The target is a Rieske (2Fe-2S) protein from Bacteroidota; the sequence shown may be one domain of it. The binder is a 93-residue minibinder.

Target sequence: MNRKKFIRSCGLACAGLIGTLPVMHSCTSSRLIPGTISGDELIIPLTAFETRNGNTVYQKKYIVVENERLKYPICIYRISEVEYSALWMRCTHQGTELQVFGERLQCPAHGSEFSRNGEVHEGPASEPLRTFQYRISGNNIHLSLKAI

Starting binder sequence: SIVMRVLNKIKELMKEVYEAGTGRPKTADVIAPDGDPFRIEVVRRRDDDDGKLYLFVKIVFKGDIVTVRQPLNPDKANEEDLKEAIRYLINNQ

Structure prediction before any mutation:
């Protein structure tokens, strides 16, 4: 396996680290979550949002999901206890893979930014991100991969 | 302090859930000085890991969610775990 699983997250408080290291986004601690494709759906356990420390469980604000059949990862934001937003991590400007920076998806190429619902927040991109319909079933979130 | 106000409300709910003896959750809000609520939910349920009954304290503040497992008997509550969770929610905005 030649690919390191590497997830960046700024949803946890990693404040205070400034600038003396290569850009290591010290706020990121999440790993890419392997999703399972079944038919036209990508299936992810909801426990992927959990981080346990002793008797305390923290809920992540987002996860980044991968599968070898997907050209780009999918960022799933937890908007509320019952609402999610699943976004294709492909910049609509020139197709660069996006990075998560807090509540934004940021393109490292030309600085485009997208909100948690996929709308453009900052150009040069001018089109929203692809989104995925989802359903909750048991302890899983199921994303529809159908092109509509 | 807001930490102690939230902690005291949690302890109140833990006693109510323990005394009710059911799996029905109890909820309450504590309003922070800035007007945003701490939303608290306490429920009695079995932990899947060991099959034993606990009180689970869920705290929501400004979209962040933390759940703290507590002993079933509220007289044995781990107050430091609860304070740390509340401080985390305050400081990680």
């Amino acid at each position: 396996m030649n690919r390191k699983k590497f997830i960046r997250s700024c949803g946890l408080a990693c404040a205070g680290l400034i600038g003396t290291l290569p850009v290591m986004h010290s706020c990121t601690s999440s790993r890419l979550i392997p999703g399972t494709i079944s038919g036209d759906e990508l299936i992810i356990p909801l426990t992927a949002f959990e981080t346990r420390n002793g008797n305390t469980v923290y809920q992540k604000k987002y996860i980044v999901v991968e599968n070898e059949r997907l050209k780009y990862p999918i960022c799933i934001y937890r908007i509320s206890e019952v609402e999610y937003s699943a976004l294709w991590m492909r910049c609509t400007h020139q197709g660069t893979e996006l990075q998560v920076f807090g509540e934004r998806l940021q393109c490292p190429a030309h600085g485009s930014e997208f909100s948690r619902n996929g709308e453009v927040h900052e150009g040069p991109a001018s089109e929203p991100l692809r989104t995925f319909q989802y359903r909750i079933s048991g302890n899983n979130i199921h994303l529809s991969l159908k092109a509509i | 302090s807001i930490v102690m106000r939230v902690l005291n409300k949690i302890k109140e709910l833990m006693k109510e859930v323990y005394e009710a003896g059911t799996g029905r959750p109890k909820t309450a809000d504590v309003i922070a000085p800035d007007g945003d609520p701490f939303r608290i939910e306490v429920v009695r349920r079995r932990d899947d890991d060991d099959g034993k009954l606990y009180l689970f304290v869920k705290i929501v503040f400004k979209g962040d969610i933390v759940t703290v497992r507590q002993p079933l008997n509220p007289d044995k509550a781990n107050e430091e775990d609860l304070k740390e969770a509340i401080r985390y929610l305050i400081n990680n905005q």

The structures and effects described here were all computed with a structural model; they are likely, but no experiment has verified them.

## Mutant 1: Y88H

The first change replaced the tyrosine at binder position 88, on the second helix, with histidine. The predicted effect was neutral, so the starting design remained the current lead. Y88 lay against Y58 of the target, and H88 did the same. Both side chains are aromatic rings, which probably explains why one could stand in for the other: a flat ring can rest against the target's tyrosine in either case.

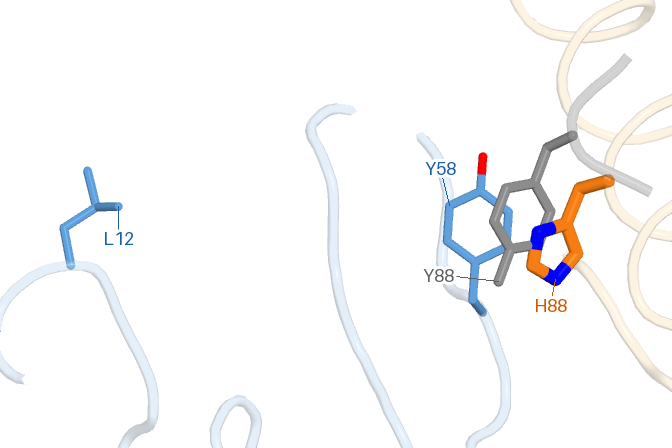
Close-up of Y88H, with the old side chain in gray, the new one in orange, and target residues L12 and Y58 in blue. Here and below, any dashes link polar atoms that lie close in one sampled model; the text counts only contacts that most of the models share.

## Mutant 2: G63D

Next, the glycine at binder position 63, in the loop just before the fourth strand, became aspartate. The modelled interface improved, and G63D was carried forward in the new lead. Glycine had only brushed the target's R78. D63 formed a hydrogen bond to R78 through its backbone, not through its new acidic side chain. The side chain may still have helped, since a negative charge is well suited to a place beside a positively charged arginine.

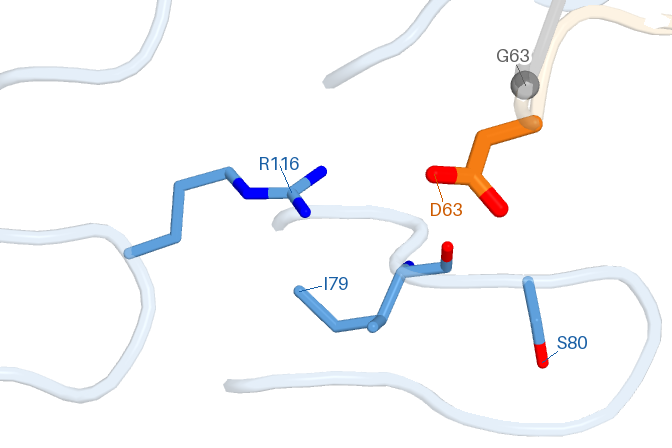
Close-up of G63D, with target residues I79, S80 and R116.

## Mutant 3: V68P

This change put proline in place of the valine at binder position 68, in the fourth strand. It was predicted to destabilize the complex and was dropped. V68 had made only light contact with the target's N55 and T56, whereas P68 pressed more firmly on T56. So the mutant was predicted to be worse despite a closer contact. The likely reason lies in the backbone: proline has no backbone N–H to offer and fits poorly within a strand, and this strand runs along the target.

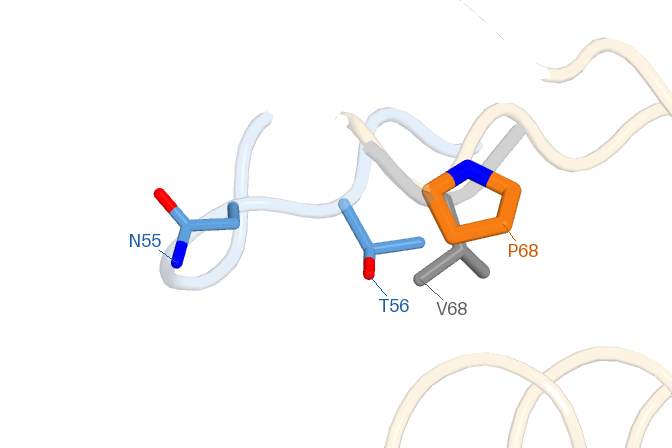
Close-up of V68P, with target residues N55 and T56.

## Mutant 4: D81E

Here the aspartate at binder position 81, on the second helix, was lengthened to glutamate. Predicted affinity stayed about level, and the lead did not change. The binder's D81 had grazed the target's N55; E81 of the binder, with the same charge and a longer side chain, formed a hydrogen bond to it. That gain brought no clear benefit. One possible reason is that a polar bond at a surface often replaces bonds to water, leaving little net profit.

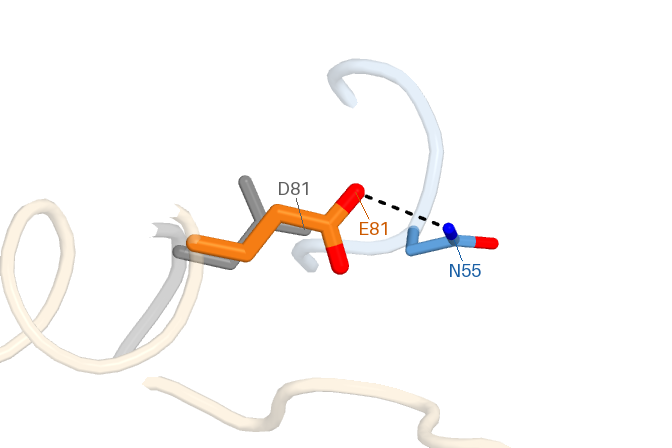
Close-up of D81E, with target residue N55.

## Mutant 5: V66L

The valine at binder position 66, in the fourth strand, was exchanged for leucine. The predicted effect was neither positive nor negative, and valine stayed in the lead. V66 rested against the target's Y58. The larger L66 kept that contact and reached T56 as well. Both side chains are greasy and suit a tyrosine neighbour, so the extra reach probably added too little to matter.

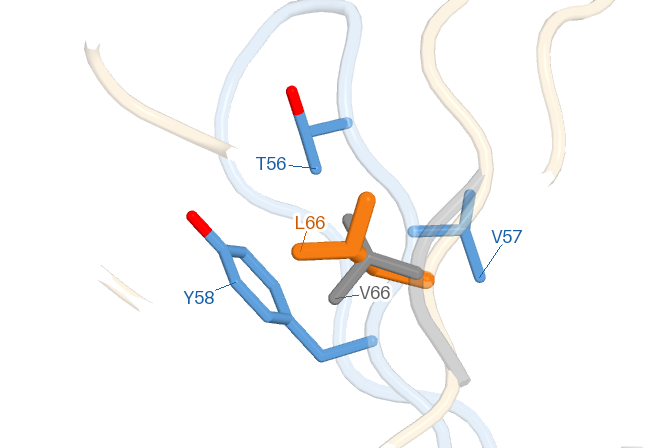
Close-up of V66L, with target residues T56, V57 and Y58.

## Mutant 6: I65L

One position earlier in the same strand, the isoleucine at binder position 65 was changed to leucine. The modelled interface came out about as good as before, and the lead was kept. I65 had paired backbone to backbone with the target's Q59 and lain against Q59, R78 and E81. L65 still covered Q59 and E81, but lost the backbone bond and the contact with R78. Meanwhile the binder's D64 gained a salt bridge with R78. These losses and the gain may roughly have cancelled out.

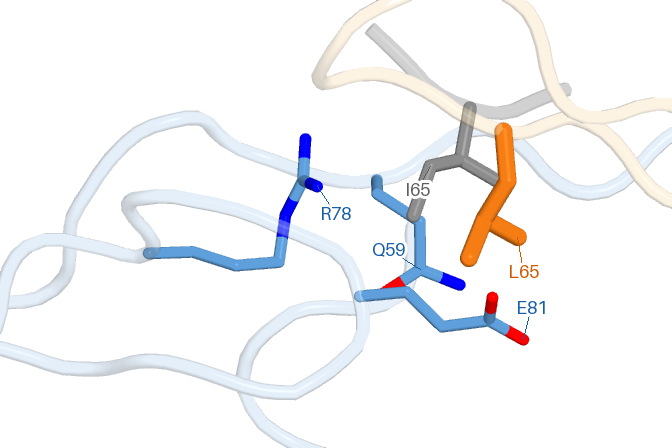
Close-up of I65L, with target residues Q59, R78 and E81.

## Mutant 7: Y88W

Binder position 88 on the second helix was tried again, this time with tryptophan. Predicted affinity neither rose nor fell noticeably, so tyrosine stayed. W88 lay against the target's Y58, just as Y88 had. With histidine and tryptophan both level with tyrosine, the position appears to tolerate aromatic rings of quite different size.

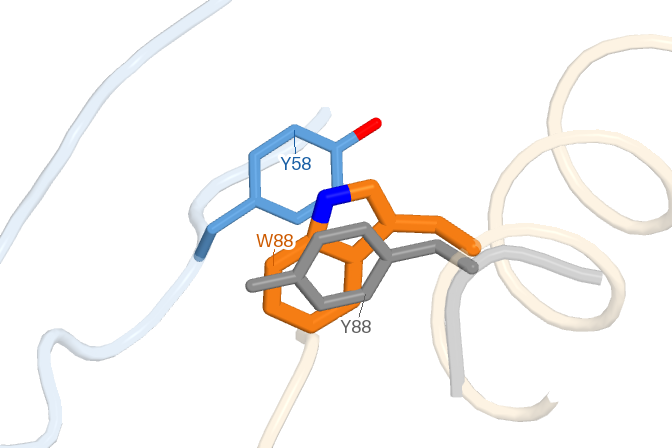
Close-up of Y88W, with target residue Y58.

## Mutant 8: V60L

The valine at binder position 60, in the third strand, was enlarged to leucine. The predicted effect was negative, and the change was not kept. V60 had only skimmed the target's E81, while L60 pressed against it. In exchange, the binder's I65 lost its contact with R78. The bulkier side chain may have disturbed its surroundings, and a greasy group gains little from lying against a charged glutamate.

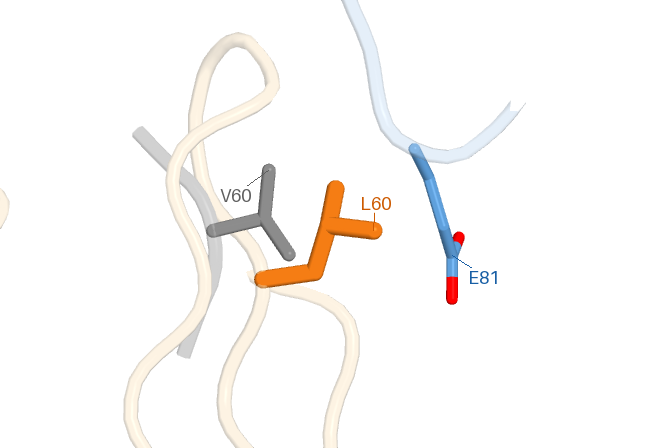
Close-up of V60L, with target residue E81.

## Mutant 9: R39P

This change replaced the arginine at binder position 39, in the second strand, with proline. It was predicted to destabilize the complex, and arginine was retained. R39 had formed a salt bridge with the target's E81; P39 had no lasting contact with the target at all. The lost pairing of opposite charges is the probable cause, although proline in a strand could also have harmed the binder's own fold. This single mutant cannot separate the two.

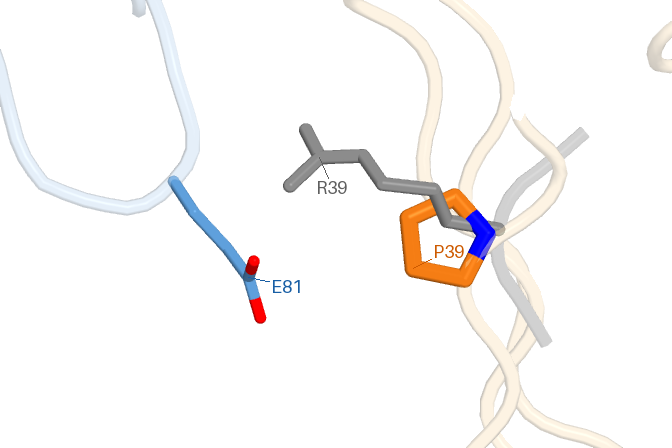
Close-up of R39P, with target residue E81.

## Mutant 10: V68I

Binder position 68 in the fourth strand came up again, now with isoleucine in place of valine. The predicted effect was close to nil, and the lead stood. I68 made the same light contact with the target's N55 and T56 that V68 had made. The two side chains are alike in shape and polarity, and both are at home in a strand, unlike the proline tried earlier.

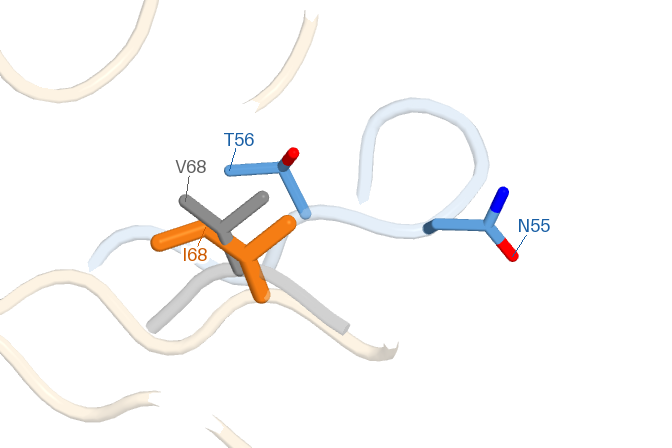
Close-up of V68I, with target residues N55 and T56.

## Mutant 11: E84R

On the second helix, the glutamate at binder position 84 was swapped for arginine, reversing its charge. The modelled interface neither improved nor deteriorated appreciably, and glutamate stayed in the lead. E84 had only just reached the target's Y58, and R84 kept no stable contact. With so little at stake to begin with, even a full reversal of charge probably had nothing nearby to act on strongly.

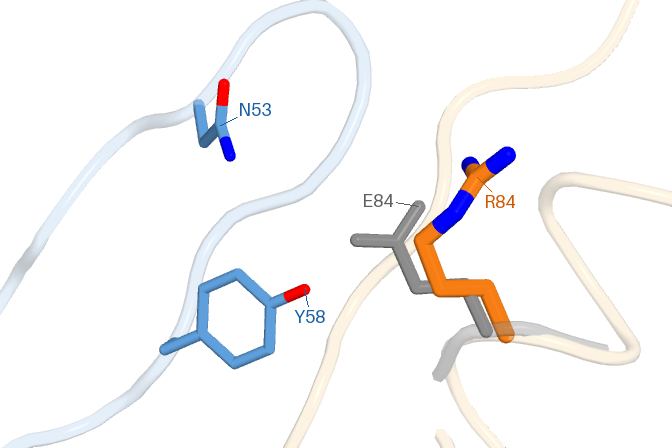
Close-up of E84R, with target residues N53 and Y58.

## Mutant 12: R69S

The arginine at binder position 69, in the fourth strand, was cut back to serine. Predicted affinity was about unchanged, so arginine stayed. R69 had paired with the target's N55 backbone to backbone and had formed a further hydrogen bond to it. S69 kept the backbone pairing, and its side chain bonded to the backbone of N55. The short polar group seems to have made up for the long charged one.

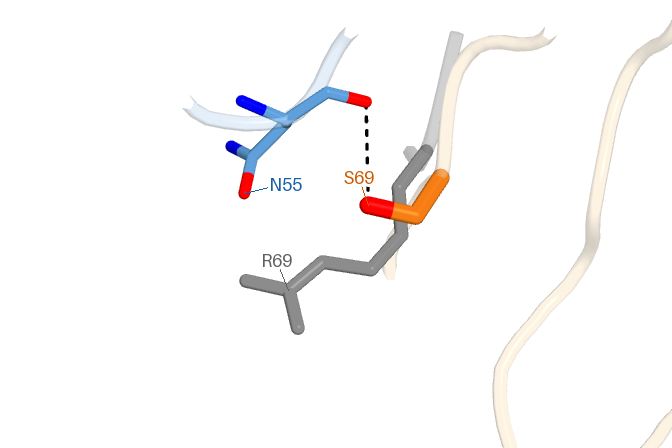
Close-up of R69S, with target residue N55.

## Mutant 13: V60A

Binder position 60 in the third strand was now made smaller, from valine to alanine. The modelled interface deteriorated, and valine was kept. A60 lost even the faint touch on the target's E81, and the binder's I65 again gave up its contact with R78. Since the larger leucine had also been predicted to be worse, a side chain of valine's size seems to suit this spot best among those tried.

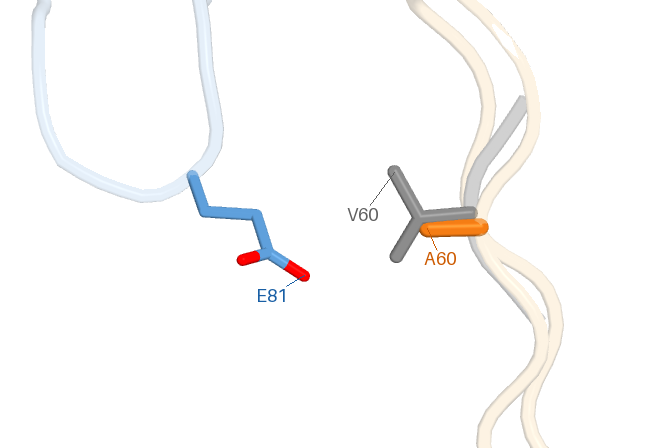
Close-up of V60A, with target residue E81.

## Mutant 14: T27Y

The threonine at binder position 27, in the first strand, was changed to tyrosine. The predicted effect was positive, and T27Y joined G63D in the current lead. Neither T27 nor Y27 had a stable contact with the target, so the interface contacts do not explain the gain. A large aromatic side chain might steady the binder itself, but nothing in the contacts confirms that.

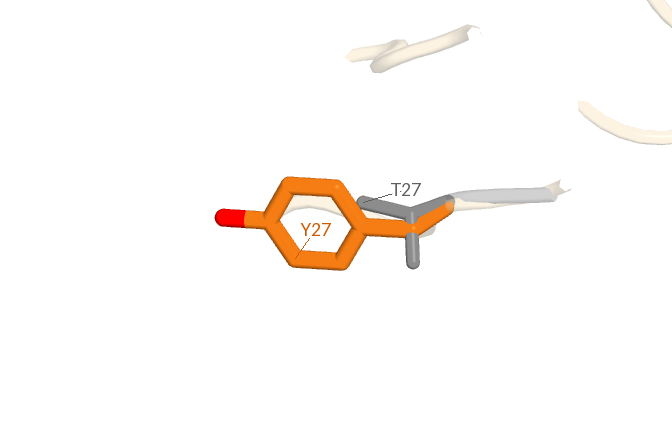
Close-up of T27Y, with the old binder laid onto the new pose and no target residue near enough to be drawn.

## Mutant 15: R69H

Binder position 69 in the fourth strand was revisited, with histidine replacing arginine. This was predicted to destabilize the complex, and the lead went on unchanged. H69 kept the backbone pairing with the target's N55 but lost the additional hydrogen bond, merely resting against that residue instead. Serine, which had held level here, did keep a second hydrogen bond. That bond to the polar asparagine is therefore a plausible reason for the difference.

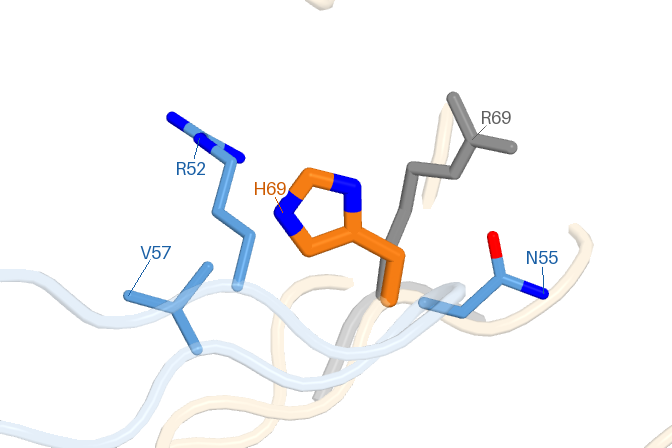
Close-up of R69H, with target residues R52, N55 and V57.

## Mutant 16: I65F

Binder position 65 in the fourth strand was changed once more, this time from isoleucine to phenylalanine. Predicted affinity rose, and I65F was carried forward with G63D and T27Y. F65 covered the target's Q59 and E81 but, like leucine before it, gave up the backbone bond to Q59 and the contact with R78. Nearby, the binder's D64 gained a salt bridge with R78, and D63 came to rest against S80. Leucine had brought the same salt bridge without a clear gain, so that bridge alone is not a sufficient explanation. The larger aromatic ring may be what helped.

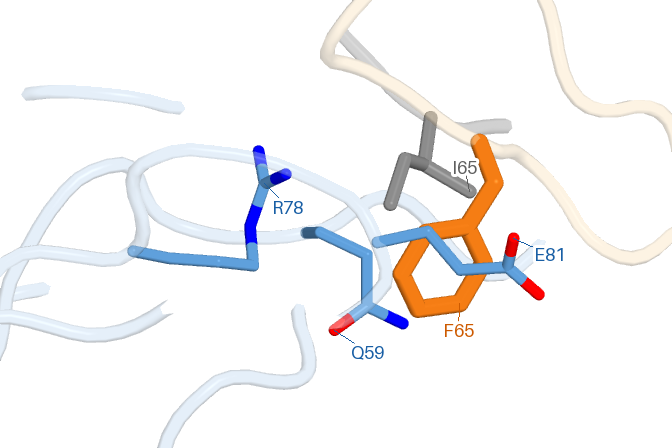
Close-up of I65F, with target residues Q59, R78 and E81.

## Mutant 17: V66L

Valine to leucine at binder position 66, in the fourth strand, was tested again, now beside F65. The predicted effect was again neutral, and V66 was kept. L66 held the target's Y58 and added T56, as it had before, while the neighbouring F65 also came to lie against R78. Even with those additional contacts, the mutant was not clearly better. Either greasy side chain appears adequate here.

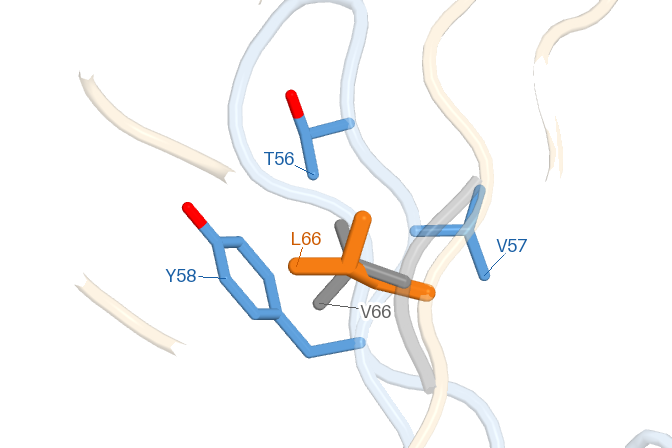
Close-up of V66L, with the old binder laid onto the new pose and target residues T56, V57 and Y58.

## Mutant 18: N92Q

In the loop near the end of the chain, the asparagine at binder position 92 became glutamine. The modelled interface held steady, and the lead kept its asparagine. Both N92 and Q92 made only marginal contact with the target's K61. The two side chains carry the same uncharged amide group and differ only in length, so a similar result is unsurprising.

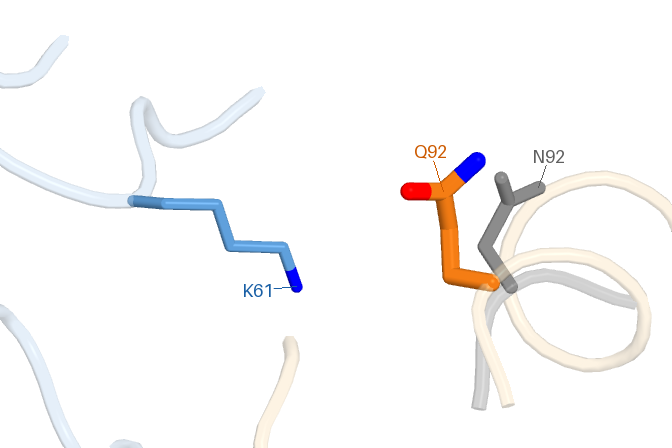
Close-up of N92Q, with target residue K61.

## The final design

The best design overall carries three changes from the start: G63D, T27Y and I65F. Its predicted affinity is far better than that of the starting design, and the model is confident about its interface.

Final binder sequence: SIVMRVLNKIKELMKEVYEAGTGRPKYADVIAPDGDPFRIEVVRRRDDDDGKLYLFVKIVFKDDFVTVRQPLNPDKANEEDLKEAIRYLINNQ

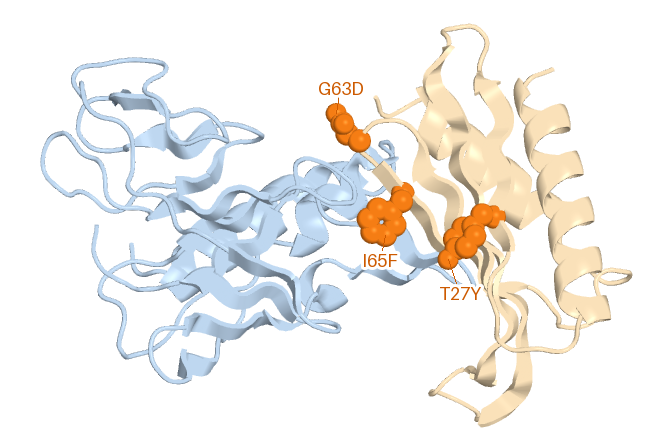
The whole final complex, with the target in pale blue, the binder in pale orange, and the side chains that differ from the start as orange spheres.

## What this target wants from a binder

The predictions favor a binder whose fourth strand runs along target residues N55 to Y58, with backbone hydrogen bonds from binder positions 67 and 69 to V57 and N55. That strand should stay free of proline, as position 68 showed; valine or isoleucine serves there.

Position 69 favors a side chain that can add a second hydrogen bond to N55. Arginine and serine both did so, while histidine did not and was predicted to be worse. Positions 66 and 88 both meet the target's Y58: the first accepts valine or leucine, the second any of the three aromatic rings tried.

Around the target's R78 and K61, acidic residues look suitable. D64 bridges both in the final design, and aspartate at 63 was favored over glycine. At 65, phenylalanine was favored over isoleucine, while leucine was merely level with it.

The target's E81 calls for positive charge, supplied by R39 and K58. Replacing R39 with proline was unfavorable, though the loss of charge and the strain of proline came together, and K58 was never varied. Position 60, close by, is best left as valine, since both leucine and alanine were predicted to be worse.

Two cautions remain. More contact did not always mean a better prediction, as V68P and V60L showed. And T27Y was predicted to help from outside the interface, for reasons the contacts leave open.